Mutations in an antibody Fv modelled against Guillardia theta Ycf35

Target, the uncharacterized protein Ycf35 (possibly one domain of it): MSHFSKIKTALKDLDLLKQSLNDLAIKWYVKDNIVKGYKDQITFANIVIPQNNNYDIGFVWNGVEYQLVADLQFWQQPWSVEFFLNKLTQRYAYNSILKMANDTGFHPVNETVKENGLIKLTLQRWRP

Starting Fv: VH: QVQLQESGPGLVKPSETLSLTCTVSGFLISDSKIHWVRQAPGKGLEWLGVIVGPWFYSYNTPFTSRLTISVDTSKNQFSLKLSSVTAADTAVYYCARDELVRIEHWGQGTLVTVSS VL: EIVLTQSPDFQSVTPKEKVTITCRASQSIYYPVHWYQQKPDQSPKLLIKHIIIYESGIPSRFSGSGSGTDFTLTINSLEAEDAATYYCQQTTSRNRTFGQGTKLEIK

Predicted structure:
Amino acid sequence: MSHFSKIKTALKDLDLLKQSLNDLAIKWYVKDNIVKGYKDQITFANIVIPQNNNYDIGFVWNGVEYQLVADLQFWQQPWSVEFFLNKLTQRYAYNSILKMANDTGFHPVNETVKENGLIKLTLQRWRP
Amino acid sequence: QVQLQESGPGLVKPSETLSLTCTVSGFLISDSKIHWVRQAPGKGLEWLGVIVGPWFYSYNTPFTSRLTISVDTSKNQFSLKLSSVTAADTAVYYCARDELVRIEHWGQGTLVTVSS
Amino acid sequence: EIVLTQSPDFQSVTPKEKVTITCRASQSIYYPVHWYQQKPDQSPKLLIKHIIIYESGIPSRFSGSGSGTDFTLTINSLEAEDAATYYCQQTTSRNRTFGQGTKLEIK
Repeated sequence: MSHFSKIKTALKDLDLLKQSLNDLAIKWYVKDNIVKGYKDQITFANIVIPQNNNYDIGFVWNGVEYQLVADLQFWQQPWSVEFFLNKLTQRYAYNSILKMANDTGFHPVNETVKENGLIKLTLQRWRP
Repeated sequence: QVQLQESGPGLVKPSETLSLTCTVSGFLISDSKIHWVRQAPGKGLEWLGVIVGPWFYSYNTPFTSRLTISVDTSKNQFSLKLSSVTAADTAVYYCARDELVRIEHWGQGTLVTVSS
Repeated sequence: EIVLTQSPDFQSVTPKEKVTITCRASQSIYYPVHWYQQKPDQSPKLLIKHIIIYESGIPSRFSGSGSGTDFTLTINSLEAEDAATYYCQQTTSRNRTFGQGTKLEIK
């Protein structure tokens, strides 16, 4: 327990989180819902991302959002924790906008990728 | 300028392993999504898999037992291996780069024929 | 597993005609499909991601539309250089499935 870090996110929709992980080709499970930590410490997670060192990464619902839960000593992803979350959050935000637009009768009509990697998305009501 | 070029043996015997490389330039491997797509003669496009950044990967379900996609960052090379090939694996093989949300840069493709 | 079915498989067309190609998904998808053009002996080329044209040099005669399960690619005034095979692709699922293709030939 004392070795797990819990990192706030803005990730609130499980299906969008799963979609965003899939978009990034990040493997995840819901099977055991267990994150393994240092000295056999275990916590439950809604999504588990396995690592080759058996110190898994989890996303855990806390009543408000899915927090990233991991023993950061044993983080072995090629991306830093910050870069990993930035990529996932960017993907999640894009998917959230597309879902909201589809659900409310809007569709994207323009997408611009700026030199710094920012994405600008312009929406239009499909029936004026 | 983004460039991708496939290379490989052209002819592979049945039951052997097909091995291809994709040599890349003009982008950072750490920010890349590289897809492998094939096209049998006279047929449509078939997605094989993707490698992201360059440690995450996903394979098309029929290929999970035979396909390996990997990277050698020191050589700017992505690799595809497909084991236990048959004549059905005869195709043009493409590597292609997907930026954030789209596949926009394709290699020229390389034909691999599976024949005795 | 999401299957994409294009219609028609083949169409012989006259220059200046409006051409519509359809792509139907086996289940509702959040991402509109991407459209690719492949000319003979060439690599595929991205035309439309979702319904938006992202690529420099794509003629304005190409447009995409649709949502849910039904998507279309429209060529408003066909030119001879548009003779090619067109593929839709979905990226909503982990398997990034292509449609079977639609071949356009000039009469």

The site spanned target helices bearing Gln19 to Leu24 and Phe84 to Asn102, loops around Ile26 and Trp79, and strand residues including His107 and Glu111. Below, antibody residues are marked heavy or light, and unmarked residues belong to the target; numbering is sequential along each chain. All structures, and all verdicts on whether binding rose, fell or held, were computed rather than measured.

The first candidate combined heavy R102M, light R94L and light R96Y. The first two arginines only grazed the target, while light Arg96 hydrogen-bonded to the Asn22 and Asp23 backbones. It ranked slightly lower than the start, which remained the parent sequence, meaning the best design so far. Light Tyr96 kept only the Asn22 bond, perhaps because a hydroxyl bridges carbonyls less well than a guanidinium group.

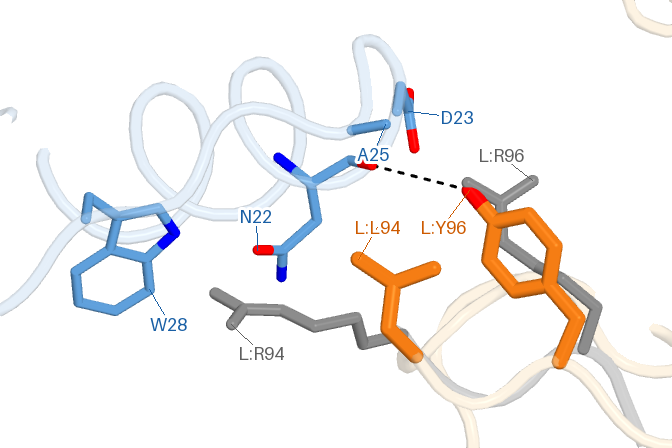
Light R96Y and R94L near Asn22, Asp23 and Ala25, with old side chains gray, new ones orange and target residues blue. The close-ups each come from a single predicted structure, whose polar contacts are dashed; only those that persist from model to model count as bonds in the text.

Light Y31H, R94T and R96Q changed the same light-chain arginines and a tyrosine that bonded to Asp23 and Asn95. This candidate ranked lower and could not be placed reliably, so lost hydrogen bonds were only a possible cause.

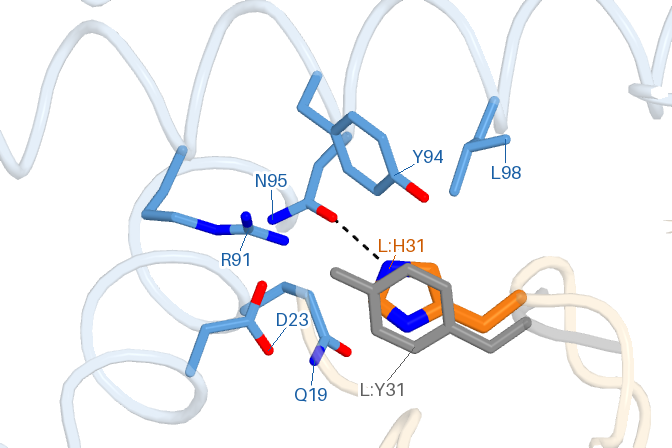
Light Y31H near Asp23, Asn95 and Leu98.

Next came heavy V101Y with light H50I and R96Y. The valine had rested on Tyr94, and the histidine had brushed Tyr94 and Leu98. The ranking fell sharply, with no dependable model of the complex to explain why.

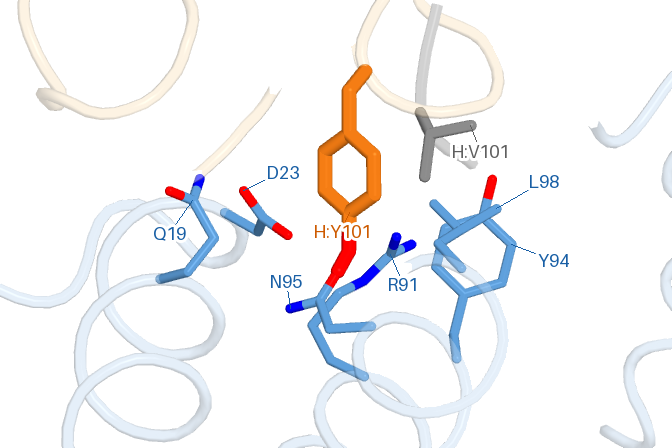
Heavy V101Y near Arg91 and Tyr94, with the old binder laid onto the new pose.

Heavy K33Y and P54A replaced a lysine that skimmed Asp23 and a proline without lasting contact. The pair ranked higher and became the parent sequence. Heavy Tyr33 packed against Leu24, and heavy Ala54 just reached Pro78. Added nonpolar contact may have helped, although neither mutation was tested alone.

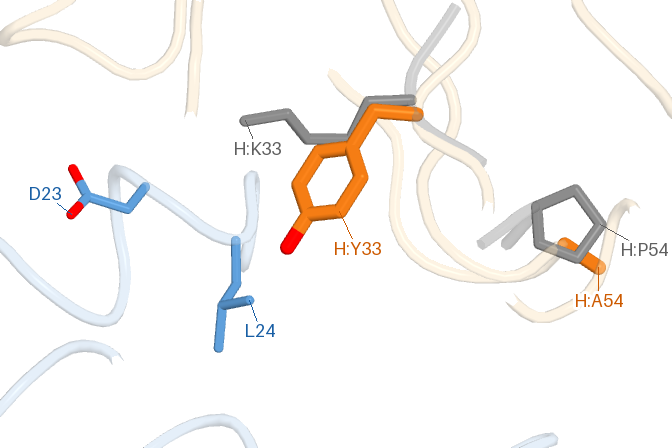
Heavy K33Y and P54A with Asp23 and Leu24.

Heavy F56Y was then joined to light Y30G and Y31L. The phenylalanine had lain against Ala25, Ile26, Trp79 and Phe84; both tyrosines had bonded to Asn95, and light Tyr31 also to Asp23 and Arg91. The result ranked lower. The Fv shifted, light Gly30 lost contact, and light Leu31 only packed against Leu98 and Asn102, suggesting a cost to removing both polar rings.

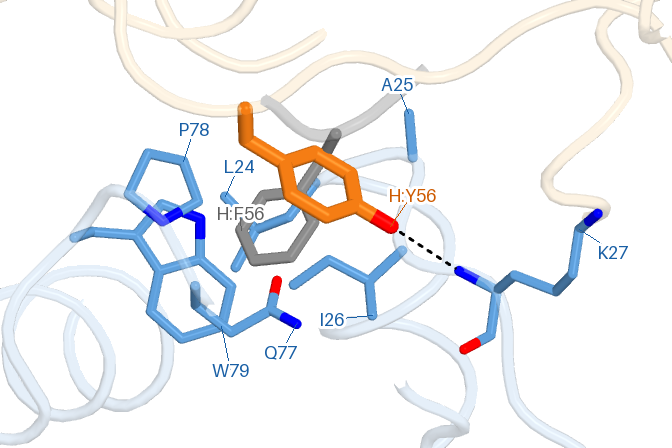
Heavy F56Y near Ile26, Lys27 and Trp79.

Another candidate took heavy F56Y and light Y31L with light R94I, whose arginine had stretched across Asn22 and Ala25 to Lys27. It ranked about level. In a shifted pose, heavy Tyr56 bonded to Gln77, possibly offsetting the reduced contacts of light Leu31 and light Ile94.

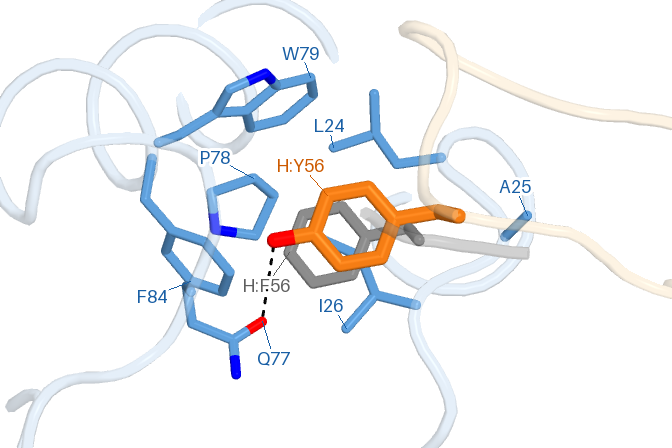
Heavy F56Y near Gln77, Pro78 and Trp79.

Heavy F56Y was also combined with heavy Y57S and light P32Y, replacing a tyrosine that grazed Ala25 and a proline with no stable partner. Ranking slightly higher, this became the parent sequence. Heavy Tyr56 kept the ring's packing and bonded to Gln77, while light Tyr32 met Gln19, Asn95 and Leu98 and bonded to Asn95. Either tyrosine may have helped by pairing burial with a hydrogen bond.

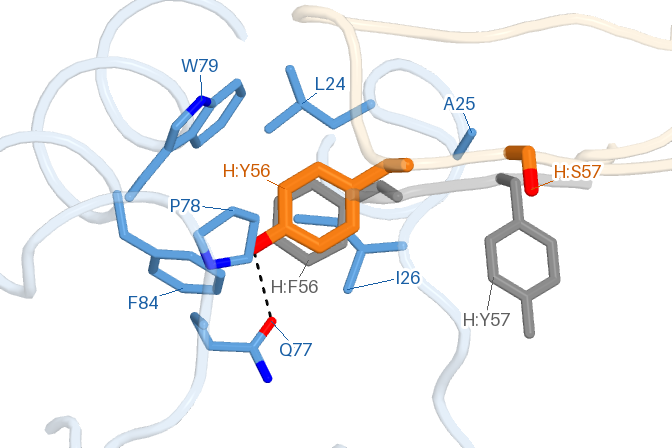
Heavy F56Y and Y57S near Ala25, Gln77 and Trp79.

Heavy R102Y, light S93G and light R94T altered, respectively, a salt bridge to Glu111, a faint contact with Asn22, and packing along Asn22, Ile26 and Lys27. The candidate ranked far lower. Heavy Tyr102 bonded to Glu111 without balancing its charge, and the bridge from heavy Asp31 to Lys87 disappeared. Lost charge pairing was a plausible cause, though glycine may also have loosened its loop.

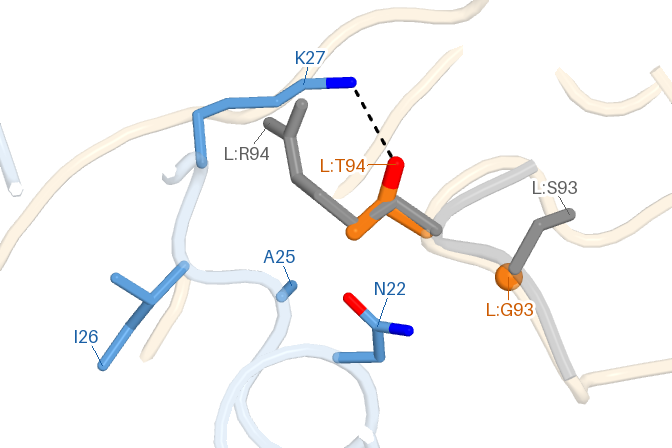
Light R94T and S93G near Asn22, Ile26 and Lys27.

Heavy Y33A, V52W and E99F changed a tyrosine now in marginal contact, a valine against Leu24 and Ala25, and an unengaged glutamate. Together they ranked lower. Heavy Ala33 lost contact, but heavy Trp52 reached Trp79 and heavy Phe99 met Val113, so the contacts did not readily explain the drop.

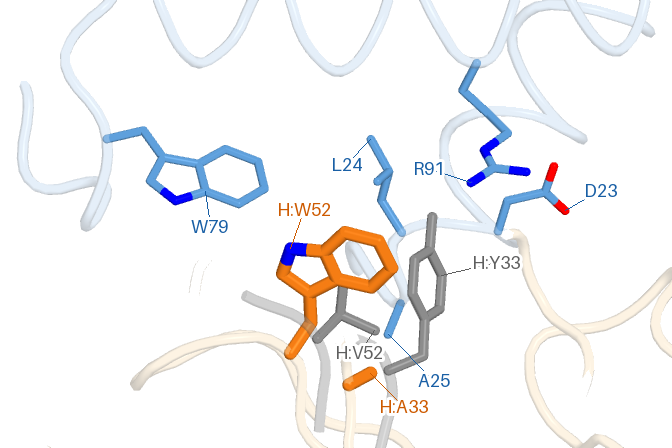
Heavy V52W and Y33A near Leu24, Ala25 and Trp79.

Heavy E99L, light Y31L and light R94T replaced that glutamate, a tyrosine now on Leu98, Lys99 and Asn102, and the arginine along Asn22, Ile26 and Lys27. The ranking hardly moved. Heavy Leu99 gained Val113, perhaps compensating for the shorter reach of both light-chain replacements.

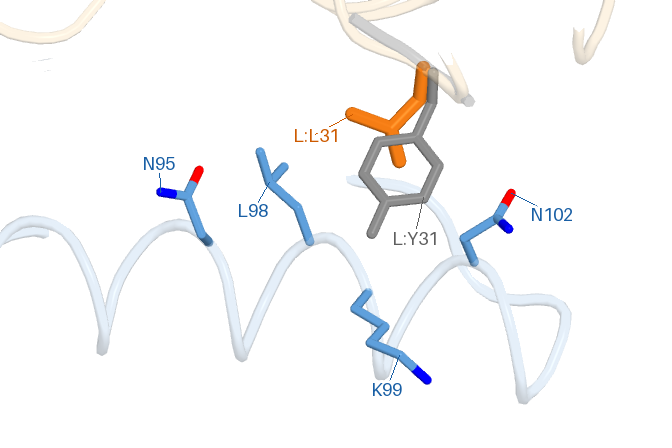
Light Y31L near Leu98, Lys99 and Asn102.

At the same positions, heavy E99L and light Y31L were tried with light R94S. This version ranked lower than the parent sequence. Light Ser94 bonded to Asn22 and the Ile26 backbone, but the Lys87 salt bridge was lost. Only serine versus threonine separated these two candidates, suggesting that the new local bonds came at the expense of fit elsewhere.

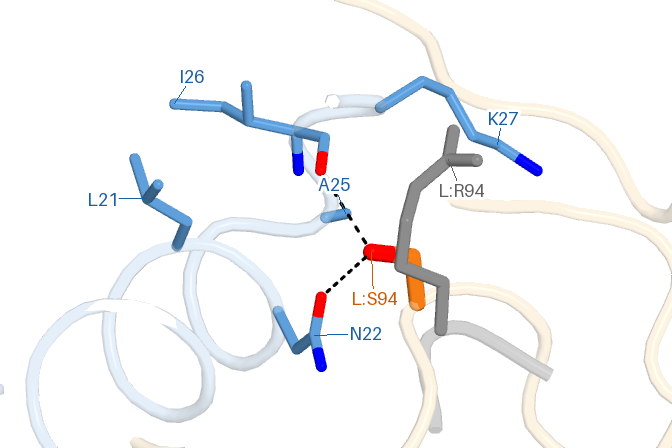
Light R94S near Asn22, Ile26 and Lys27.

Heavy E99L next accompanied light I52V and T92Y. The isoleucine had touched His107, and the threonine's backbone had bonded to Gln19 and Asn22. The candidate roughly tied with the parent sequence. Light Val52 retained His107 and added Trp126, while light Tyr92 kept both bonds, presumably because they required no particular side chain.

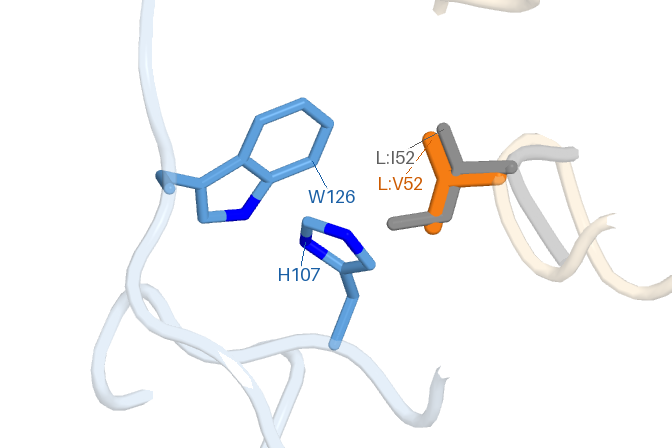
Light I52V near His107 and Trp126.

Heavy V52W, heavy S57N and light I52H replaced the valine on Leu24 and Ala25, a serine brushing Ala25, and the isoleucine on His107. They ranked lower, despite new bonds from light His52 to His107 and the Pro108 backbone. Heavy Trp52 reached Trp79 and Lys87, which heavy Tyr56 and heavy Asp31 respectively lost. Both candidates with this tryptophan fell, hinting at excessive bulk.

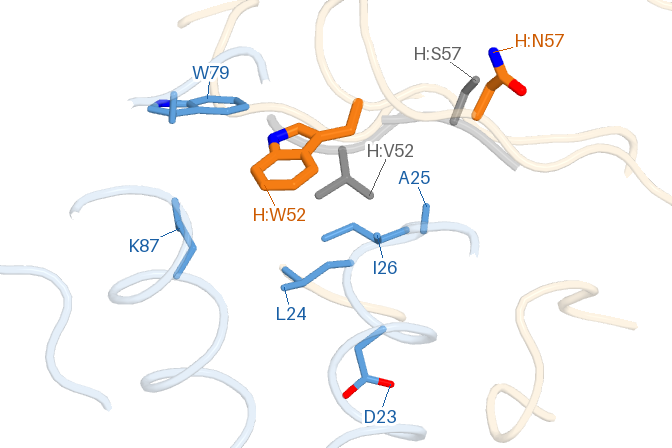
Heavy V52W and S57N near Leu24, Trp79 and Lys87.

Heavy Y33Q, heavy W55N and light H50Y exchanged a tyrosine skimming Asp23, Leu24 and Arg91, a tryptophan on Pro78, and a histidine bonded to Tyr94. This set ranked slightly higher and was carried forward. Heavy Gln33 bonded to the Asp23 backbone, heavy Asn55 still met Pro78, and light Tyr50 covered Tyr94 and Leu98 without the histidine's bond. The new backbone bond or the larger ring could have contributed.

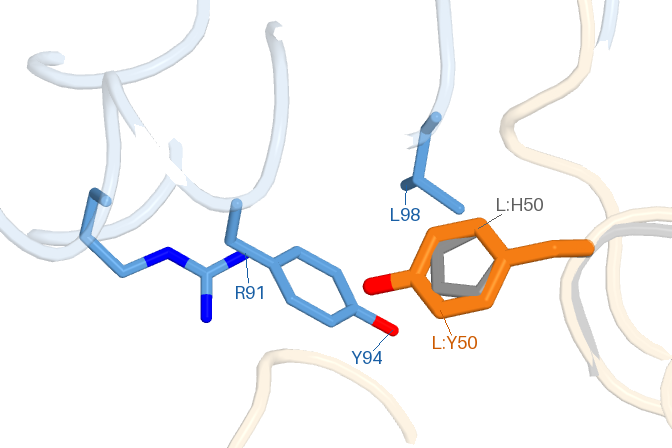
Light H50Y near Arg91, Tyr94 and Leu98.

Heavy E99F and light I52T changed residues that now touched Val113 and Trp126, respectively. The rank was essentially unchanged. Heavy Phe99 spread over Val113, Gly117 and Ile119, and light Thr52 bonded to the Pro108 backbone. These gains may have been offset by heavy Arg102 approaching the similarly charged Arg91.

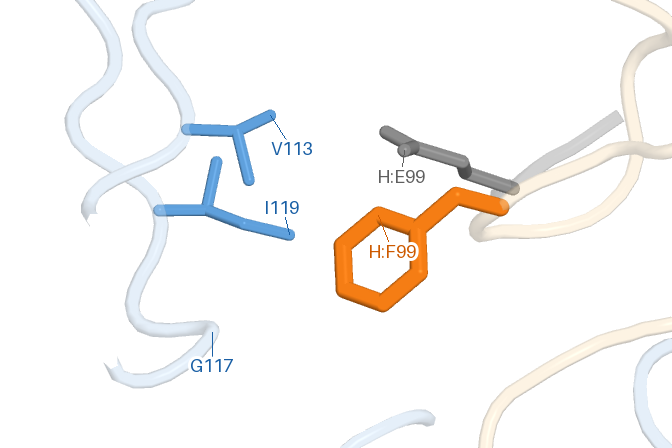
Heavy E99F near Val113, Gly117 and Ile119.

Heavy L100I and V101K replaced a leucine against Tyr94 and Glu111 and a valine against Asp23. The pair ranked lower. Heavy Lys101 lay against Glu111, which lost its salt bridges to heavy Arg102 and light Lys49. The extra positive charge may have disturbed an already satisfied acid.

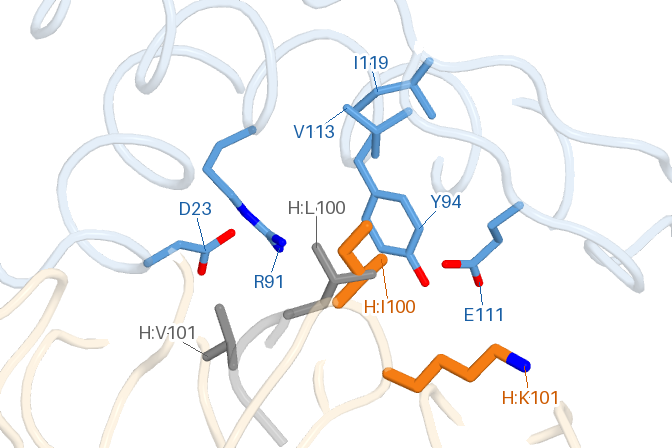
Heavy L100I and V101K near Asp23, Tyr94 and Glu111.

Heavy Q33Y and light Y50H restored earlier residues at the Asp23 backbone bond and the Tyr94 and Leu98 patch, while light I53L changed a contact with Pro108. A lower ranking followed. Light Leu53 kept Pro108, but the backbone bond and the ring's packing on Tyr94 vanished, making the reversions the likelier cause.

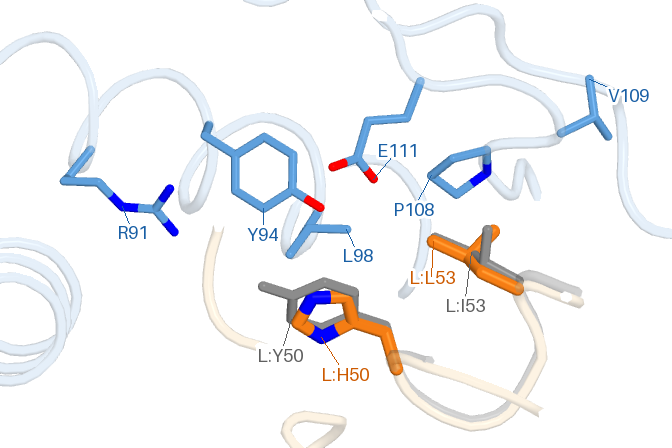
Light I53L and Y50H near Tyr94, Leu98 and Pro108.

Light Y54L and T92R replaced a tyrosine against Arg127 and a threonine bonded to Gln19 and Asn22. This candidate ranked about even with the parent sequence, which was retained. Light Arg92 added a salt bridge to Asp15, while light Leu54 lost contact, so the effects may have cancelled.

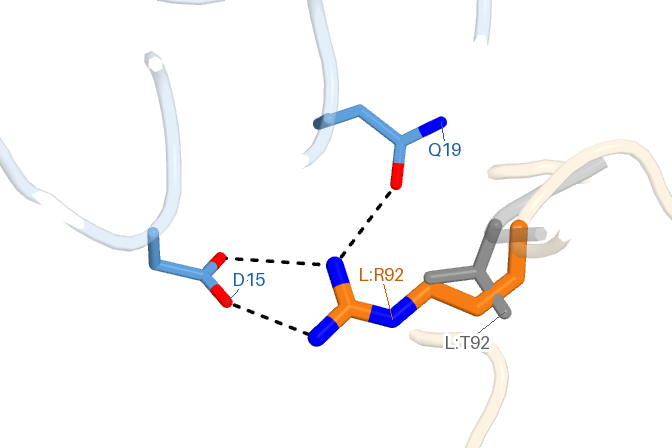
Light T92R near Asp15 and Gln19.

The best design overall carried heavy K33Q, P54A, W55N, F56Y and Y57S with light P32Y and H50Y. It ranked far higher than the start, and its interface was predicted with moderate confidence.

Final Fv: VH: QVQLQESGPGLVKPSETLSLTCTVSGFLISDSQIHWVRQAPGKGLEWLGVIVGANYSSYNTPFTSRLTISVDTSKNQFSLKLSSVTAADTAVYYCARDELVRIEHWGQGTLVTVSS VL: EIVLTQSPDFQSVTPKEKVTITCRASQSIYYYVHWYQQKPDQSPKLLIKYIIIYESGIPSRFSGSGSGTDFTLTINSLEAEDAATYYCQQTTSRNRTFGQGTKLEIK

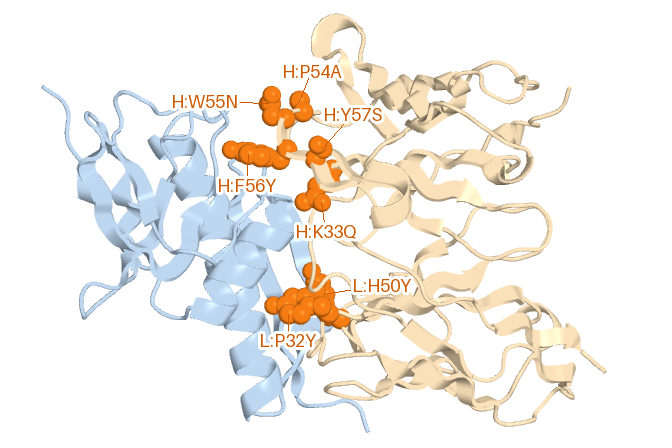
The final complex, with the target pale blue, the Fv pale orange and side chains that differ from the start as orange spheres.

Although mutations were always assessed in groups, the predictions favored tyrosines where nonpolar patches bordered polar groups: heavy Tyr56 among Ile26, Gln77 and Trp79, light Tyr32 at Gln19 and Asn95, and light Tyr50 over Tyr94 and Leu98. They favored hydrogen-bond donors, heavy Gln33 and light Arg96, at the backbone around Asp23, and compact heavy Val52 on Leu24 and Ala25. The preferred charges were heavy Asp31 opposite Lys87, and heavy Arg102 and light Lys49 opposite Glu111, beside aliphatic heavy Leu100 and heavy Val101. Heavy position 99 and light position 92 tolerated varied side chains. The predictions disfavored combinations that put tryptophan at heavy 52, tyrosine or lysine at heavy 101, or serine at light 94, that replaced heavy Arg102 or light Arg96, or that removed light Tyr30 and light Tyr31 together.